# Shaping an antibody Fv against a phage transcription regulator

The target is the negative regulator of transcription from an Escherichia phage.

Target sequence: MHMNKRTNRQDWHRADIVAELRKRNMSLAELGRSNHLSSSTLKNALDKRYPKAEKIIADALGMTPQDIWPSRY

Starting Fv, numbered sequentially along each chain: VH: QVQLVQSGAEVKKPGASVKVSCKASGYTSNNYLINWVRQAPGQGLEWMGWIFLTLGKTNYAQKVQGRVTMTADTSTSTAYMDLRSLRSDDTAVYYCARLLYVVSGRVYAVWGQGTTVTVSS VL: DIVMTQTPLSLSVTPGQPASISCKSSQSLLLFRRFDLLYWYLQKPGQPPQLLIYKASNRASGVPDRFSGSGSGTDFTLKISRVEAEDVGIYYCMQGVQVSRTFGQGTKVEIK

A model of the two together, with the target as the first chain:
Amino acid sequence: MHMNKRTNRQDWHRADIVAELRKRNMSLAELGRSNHLSSSTLKNALDKRYPKAEKIIADALGMTPQDIWPSRY
Amino acid sequence: QVQLVQSGAEVKKPGASVKVSCKASGYTSNNYLINWVRQAPGQGLEWMGWIFLTLGKTNYAQKVQGRVTMTADTSTSTAYMDLRSLRSDDTAVYYCARLLYVVSGRVYAVWGQGTTVTVSS
Amino acid sequence: DIVMTQTPLSLSVTPGQPASISCKSSQSLLLFRRFDLLYWYLQKPGQPPQLLIYKASNRASGVPDRFSGSGSGTDFTLKISRVEAEDVGIYYCMQGVQVSRTFGQGTKVEIK
Repeated sequence: MHMNKRTNRQDWHRADIVAELRKRNMSLAELGRSNHLSSSTLKNALDKRYPKAEKIIADALGMTPQDIWPSRY
Repeated sequence: QVQLVQSGAEVKKPGASVKVSCKASGYTSNNYLINWVRQAPGQGLEWMGWIFLTLGKTNYAQKVQGRVTMTADTSTSTAYMDLRSLRSDDTAVYYCARLLYVVSGRVYAVWGQGTTVTVSS
Repeated sequence: DIVMTQTPLSLSVTPGQPASISCKSSQSLLLFRRFDLLYWYLQKPGQPPQLLIYKASNRASGVPDRFSGSGSGTDFTLKISRVEAEDVGIYYCMQGVQVSRTFGQGTKVEIK
């Protein structure tokens, strides 16, 4: 098992992810609808690994999934 | 291969408007930011704003707020930048760009070829 | 907006010698105490810019290892260990921590 060495376990808090989206006038609900996914589907990425939803969120923030969830990558 | 292809050069008079297009190819979704960056002759890069194509959400640089509108046509994966009330100091090369792009573990940027806009009387 | 200040604005370097470019920001670029959202771009003559470094110290794909980035918070450095003719151009730092973006004023690197 290869661990992510220098990355700590500080994935972004779900509240911080939502706040960064709101600064850009976006919501998980809007992103879900525009990608033909339910908002509950995108919310699942906040709790567990879900590469497709993670990429949608990261792209909206102009970041990579590893930036937001370093423990998952 | 992912590309951004821009519309051709424009010559305008002061007070007119210009609309530059930026067509994306090689993408499977419109889930990304397109930034607009301009460069006056002999000058540095100046960020003008971005648009998130899927939702049409925008953020504009304060200096151009009120004179710029960025839009998108998701059916053609094309972003547009409309700059109004042109002045001579708007003469520049206008770029569209994905300033950070990640695919298959590779990280790079994608820039359009640039569109020269000349504003002169 | 965060102001990005580069020094020097111009460098003339003998081929094979090192070069160093400083970028200072008016505010910390460290997001959530995790990583610095500082990027370096190179614009070669007659070309659009290209990404060299992301998140202060990570080389973009295809960028030679003679390019390295360092720094944190408000002070950042780009180093070229051995300048080659193809490295000629204007180097820009950019901050990505705010919703808006800002570039430094650029550093022109030329040979001799």

All structures here, and all verdicts on whether binding grows, fades or holds, are computed rather than measured.

## The VH loops around target M26 and N35

Q: What happens with F to Y at VH position 52, F to L at VL position 32 and L to M at VL position 37?

A: Predicted binding is about the same, so the starting Fv remains the working design. VH Y52 lies against target M26, L31 and A60, as the phenylalanine does. The smaller VL L32 keeps target W12 and D16 but gives up E20, while VL M37 settles against target M63, which the leucine only grazes. Gains and losses may cancel.

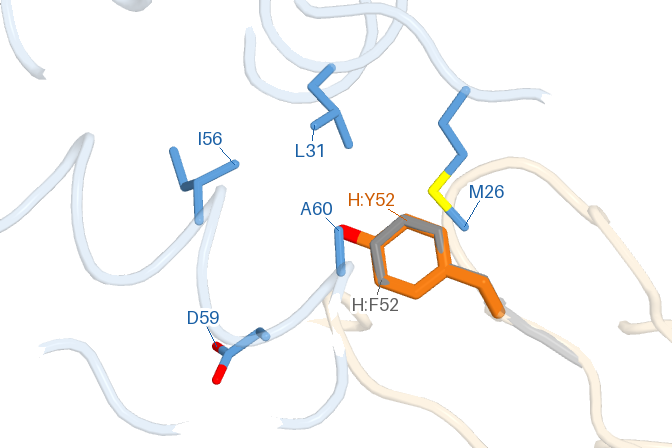
F to Y at VH position 52, with the old side chain gray, the new one orange, and target residues including M26, L31 and A60 blue. Throughout, dashed lines are the polar contacts of just the one model drawn; a bond that most other predictions lack is treated as absent in the text.

Q: What about N to F at VH position 31 with L to Q at VH position 55?

A: The calculation strongly disfavors this candidate. In the working design, VH N31 hydrogen-bonds to target N35, and VH L55 rests on target M26, E30 and L31. Phenylalanine cannot supply that bond, and glutamine puts a polar group on a largely greasy patch. Either could matter, but the mutant complex cannot be modelled reliably.

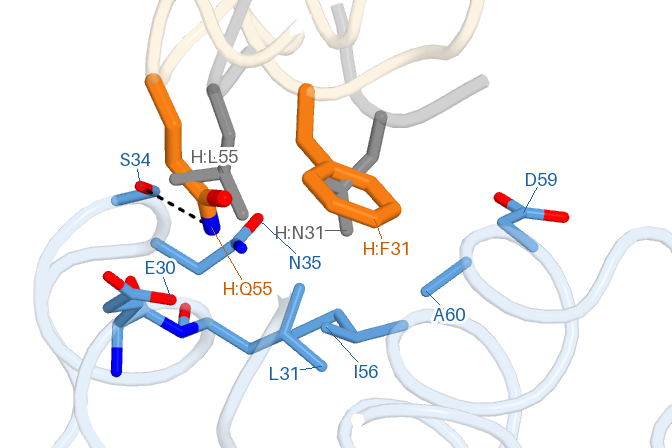
N to F at VH position 31 and L to Q at VH position 55, near target E30, L31 and N35.

Q: How does F to Y at VH position 52 fare alone?

A: Predicted binding is weaker. The ring keeps target M26, L31 and A60, but neighboring VH L55 loses target L31. New contacts elsewhere, including VH V107 with target T64, apparently fail to compensate. Accommodating the hydroxyl may shift the loop.

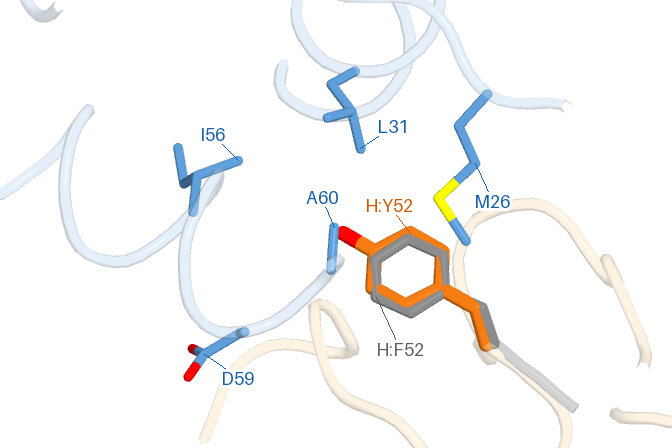
F to Y at VH position 52, beside target M26, L31 and A60.

Q: What follows from N to Y at VH position 31 and L to H at VH position 55?

A: Predicted affinity falls sharply. A bulky ring replaces the amide that bonds to target N35, and a polar ring replaces the leucine against target M26 and L31. No trustworthy binding arrangement emerges, and the two effects cannot be separated.

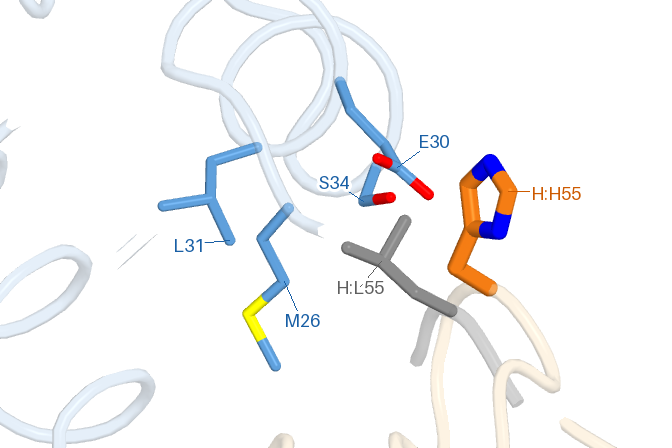
L to H at VH position 55, with target M26, E30, L31 and S34.

Q: And N to V at VH position 31 with K to T at VH position 57?

A: This candidate scores far below the working design. VH K57 normally lies along target N25 and M26, hydrogen-bonds to the N25 backbone and forms a salt bridge with target E30. Threonine lacks that reach and charge, and valine lacks the amide of VH N31. These are plausible costs, though the mutant's placement is uncertain.

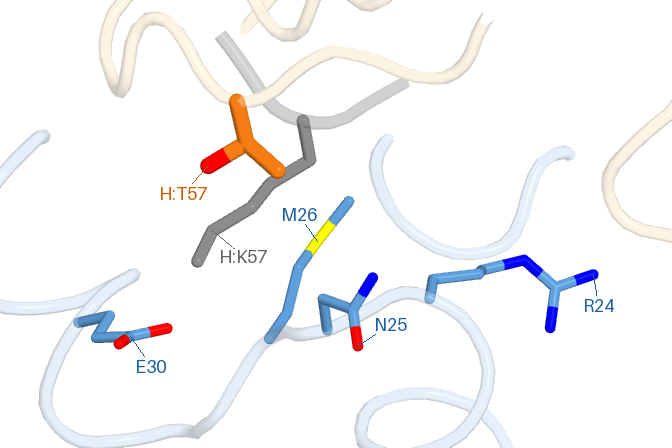
K to T at VH position 57, near target N25, M26 and E30.

Q: What does L to Y at VH position 55 do by itself?

A: It is predicted to diminish binding greatly. Tyrosine keeps target M26 and E30 but loses target L31. VH K57 also loses its bond to the target N25 backbone and its contact with M26, and VL R33 ends up near the like-charged target R6. The ring seems too bulky to fit without disturbing its neighbors.

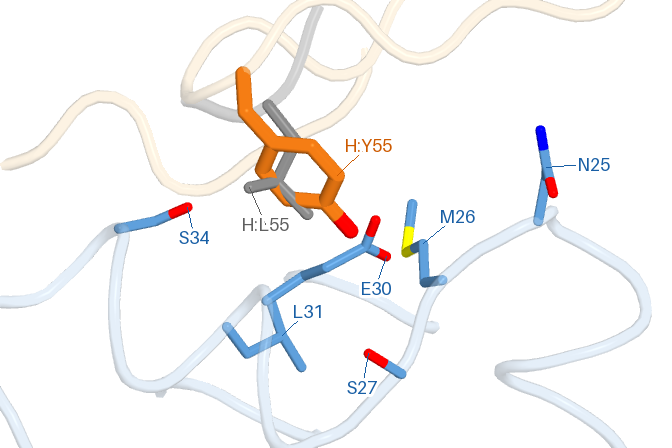
L to Y at VH position 55, among target N25, M26, E30 and L31.

Q: How about L to K at VH position 55 plus K to Y at VH position 57?

A: Predicted binding is much weaker. The mutations remove the leucine covering target M26 and L31 and the lysine paired with target E30. A lysine at VH 55 might in principle reach E30, but there is no dependable structure to show where it goes.

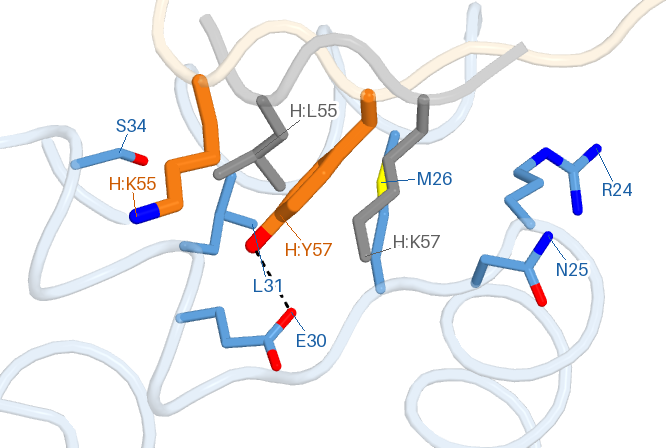
L to K at VH position 55 and K to Y at VH position 57, near target N25, M26 and E30.

## The CDR3 loops and their neighbors

Q: What is the effect of S to P at VL position 100?

A: Predicted affinity drops steeply. Neither residue touches the target consistently, yet VL V99 loses target K23, and VH W50 and K57 both lose target M26. Proline restricts the backbone, so it may reshape CDR-L3 and alter how the whole Fv sits.

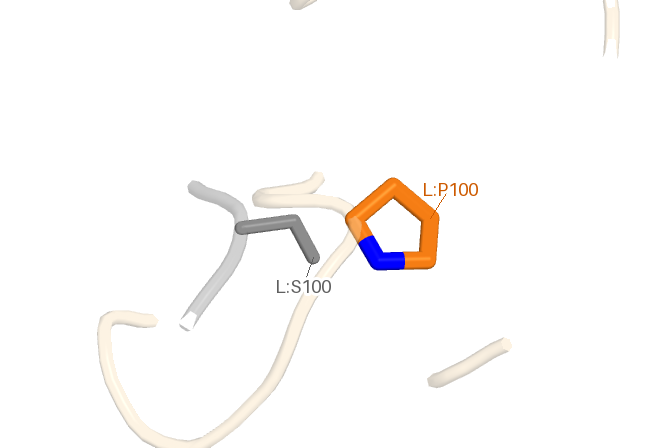
S to P at VL position 100, with no target residue close enough to draw.

Q: What comes of L to W at VH position 55 and V to L at VH position 102?

A: The pair is heavily disfavored by the calculation. The original residues meet the target's M26 patch and T64, respectively, while their replacements cannot be placed with confidence. Given the tyrosine result at VH 55, tryptophan's bulk is a reasonable suspect, although this candidate does not isolate it.

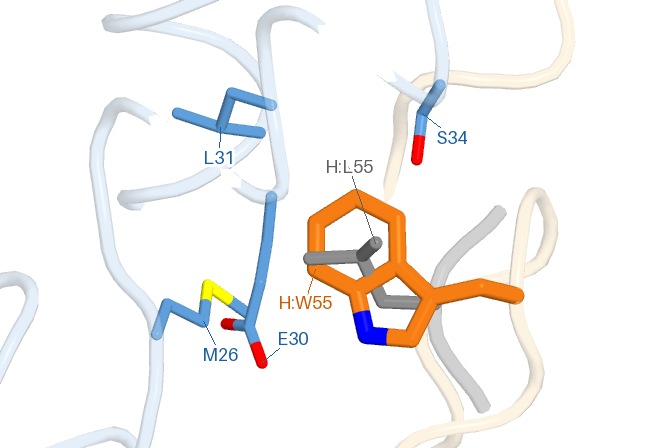
L to W at VH position 55, beside target M26, E30 and L31.

Q: What if the only mutation is N to M at VH position 31?

A: Predicted binding is far weaker. The hydrogen bond to target N35 disappears, and methionine finds no lasting partner. VH Y32 bonds to N35 instead, but VH L55 loses target L31 and VL V99 loses target K23. The short, polar asparagine may help align the wider interface.

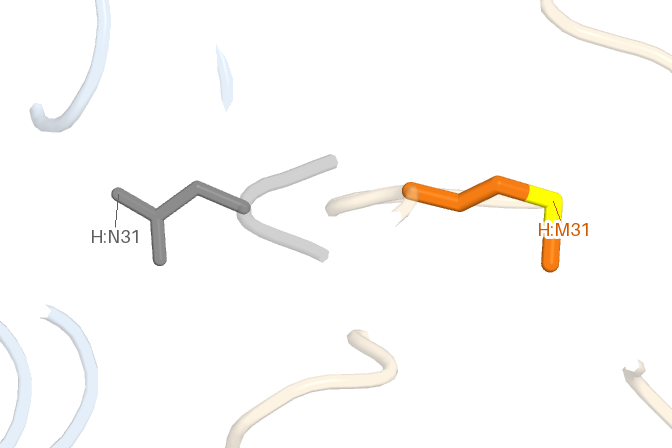
N to M at VH position 31, with the old binder laid onto the new pose and no target residue near enough to draw.

Q: How does V to Y at VH position 102 compare?

A: It scores slightly above the working design and is carried forward. Like valine, tyrosine touches target T64, but it also reaches P65 and makes a backbone-mediated hydrogen bond with target K55. Broader coverage of the T64 region may explain the small gain.

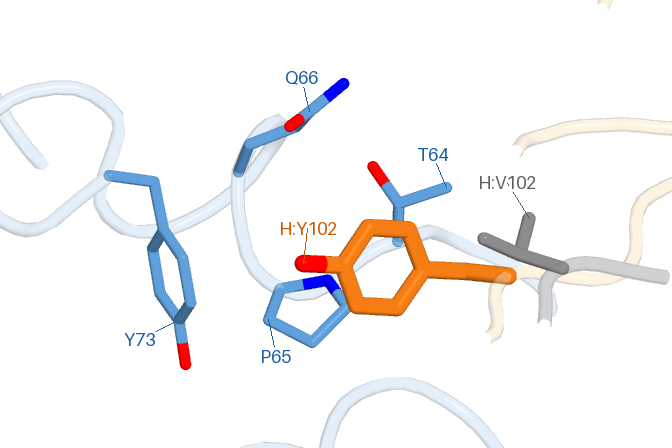
V to Y at VH position 102, near target T64, P65, Q66 and Y73.

## CDR-H2 and the CDR1 loops

Q: With VH Y102 in place, what do F to Y at VH position 52 and F to L at VL position 32 do?

A: Predicted affinity is essentially unchanged, and the working design stays. VH Y52 retains target M26, L31 and A60, while VL L32 keeps target W12 and D16 without E20. Elsewhere, VH L100 loses target T64 and VL F35 loses target P70. The contacts do not explain why these losses are tolerated.

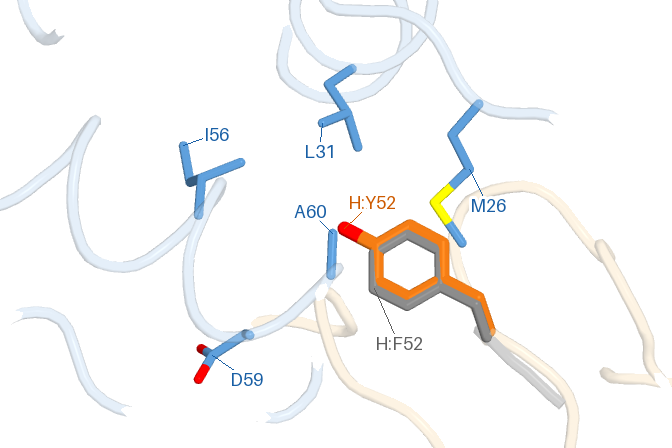
F to Y at VH position 52, alongside target M26, L31 and A60.

Q: What about F to V at VH position 52 with T to L at VH position 54?

A: This candidate scores far lower. VH L54 makes fuller contact with target S34, but VH V52 holds only target M26, losing L31 and A60. VH W50 and K57 come off M26, and VH N31 loses its bond to target N35, though VH N30 gains one to target D59. Removing the ring may hollow out the interface, but the added leucine could share the blame.

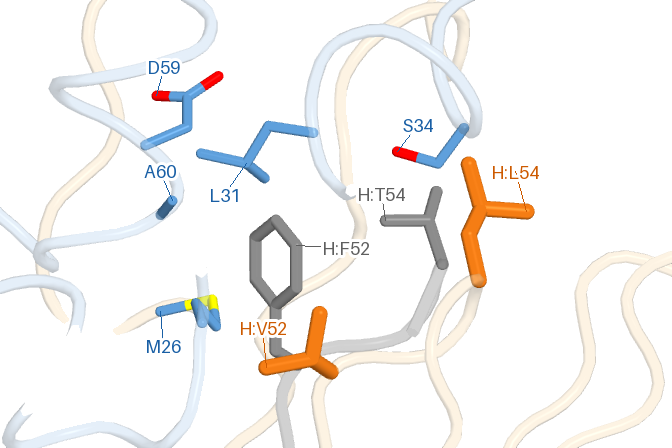
F to V at VH position 52 and T to L at VH position 54, with target M26, L31, S34 and A60.

Q: What happens when F to Y at VH position 52 and F to L at VL position 32 come with L to K at VL position 37?

A: Predicted binding is stronger, and all three mutations join the working design. VH Y52 again keeps the ring's partners, and VL L32 again drops target E20. VL K37 leans on target M63, previously only brushed, and VL L31 reaches M63 too. Since the same pair without lysine is neutral, VL K37 makes the difference in this setting.

Why is less clear. The lysine sits near positively charged target R24, VH L55 loses target M26, and methionine at VL 37 makes similar M63 contacts in a candidate with no net gain.

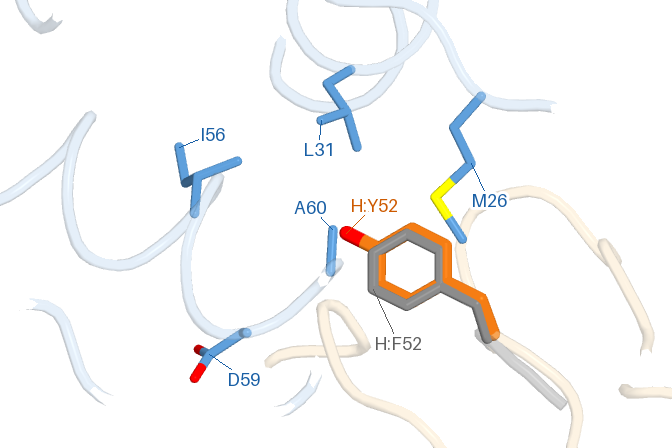
F to Y at VH position 52, next to target M26, L31, D59 and A60.

Q: What does F to M at VL position 35 change?

A: Predicted binding holds about level, so phenylalanine stays. Methionine keeps target D67 and adds W12, and VL R33 gains hydrogen bonds to target N4 and T7, while VL L31 loses target M63. A flexible hydrophobic side chain seems to serve here about as well as a ring.

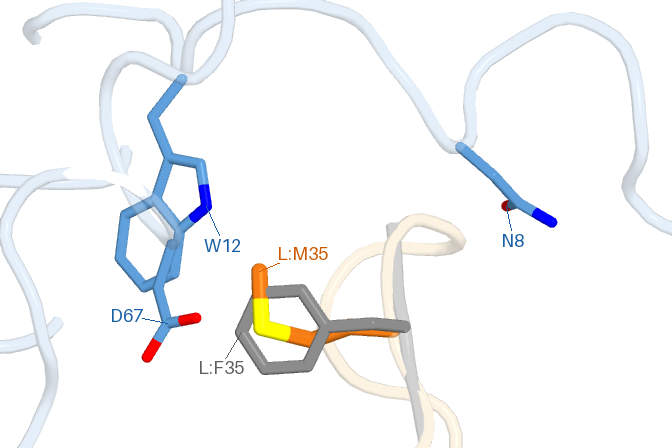
F to M at VL position 35, with target N8, W12 and D67.

Q: How do L to Y at VH position 33 and R to I at VL position 101 fare together?

A: Predicted affinity rises, and both are kept. VH L33 only skims target D59 through G62, whereas tyrosine nestles against target M26 and A60 and hydrogen-bonds to the A60 backbone. VH Y52 now bonds to that backbone too, trading target L31 for D59. VL I101 makes no persistent contact, but the mutation removes a positive charge near target R24. New hydrogen bonds, reduced repulsion or both could account for the gain.

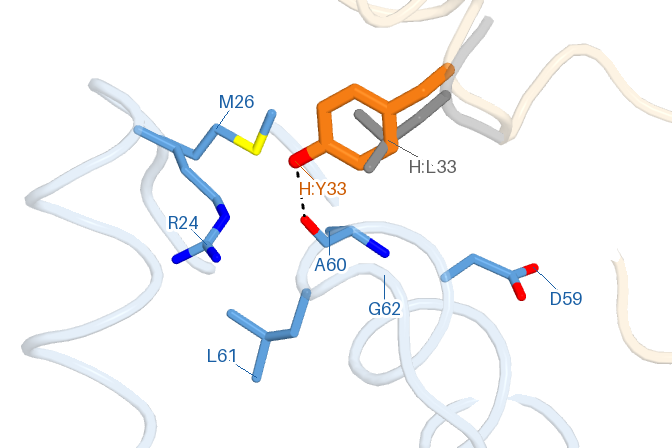
L to Y at VH position 33, near target M26, D59, A60 and G62.

## The whole interface

This last candidate is the best overall, with far stronger predicted binding than the start. It carries VH Y33, Y52 and Y102, together with VL L32, K37 and I101.

Its sequence: VH: QVQLVQSGAEVKKPGASVKVSCKASGYTSNNYYINWVRQAPGQGLEWMGWIYLTLGKTNYAQKVQGRVTMTADTSTSTAYMDLRSLRSDDTAVYYCARLLYYVSGRVYAVWGQGTTVTVSS VL: DIVMTQTPLSLSVTPGQPASISCKSSQSLLLLRRFDKLYWYLQKPGQPPQLLIYKASNRASGVPDRFSGSGSGTDFTLKISRVEAEDVGIYYCMQGVQVSITFGQGTKVEIK

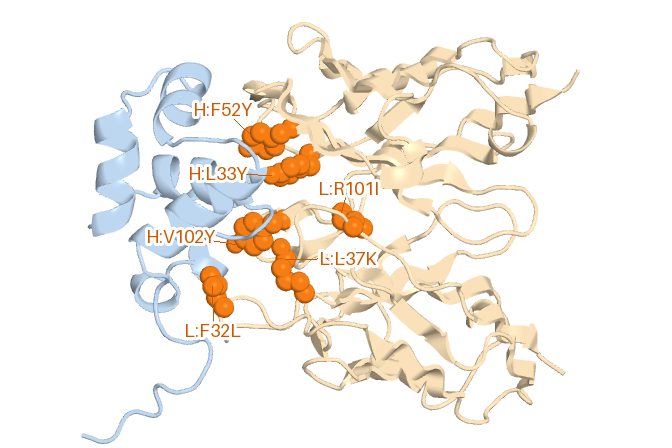
The final complex, with the target pale blue, the binder pale orange and side chains that differ from the start as orange spheres.

## What this target wants

The predictions favor aromatic and aliphatic side chains around target M26, L31 and A60: a ring at VH 52, leucine at VH 55 and, tested only alongside VL I101, tyrosine at VH 33. Tyrosine at VH 52 depends on context, being disfavored alone. Around this patch, they favor keeping VH N31 for its hydrogen bond to target N35 and VH K57 for its salt bridge to target E30.

Elsewhere, tyrosine at VH 102 is slightly preferred beside target T64. Hydrophobic residues at VL 31, 32 and 35 cover target W12 and M63, and VL K55, never varied, pairs with target D67. Charge near target R24 needs judging position by position, since the best design drops VL R101 yet benefits from VL K37.

The calculations argue against hydrophobic replacements at VH 31, large rings at VH 55 and proline at VL 100. Polar residues at VH 55, a small side chain at VH 52 and loss of VH K57 also look risky, although each appears only alongside another mutation.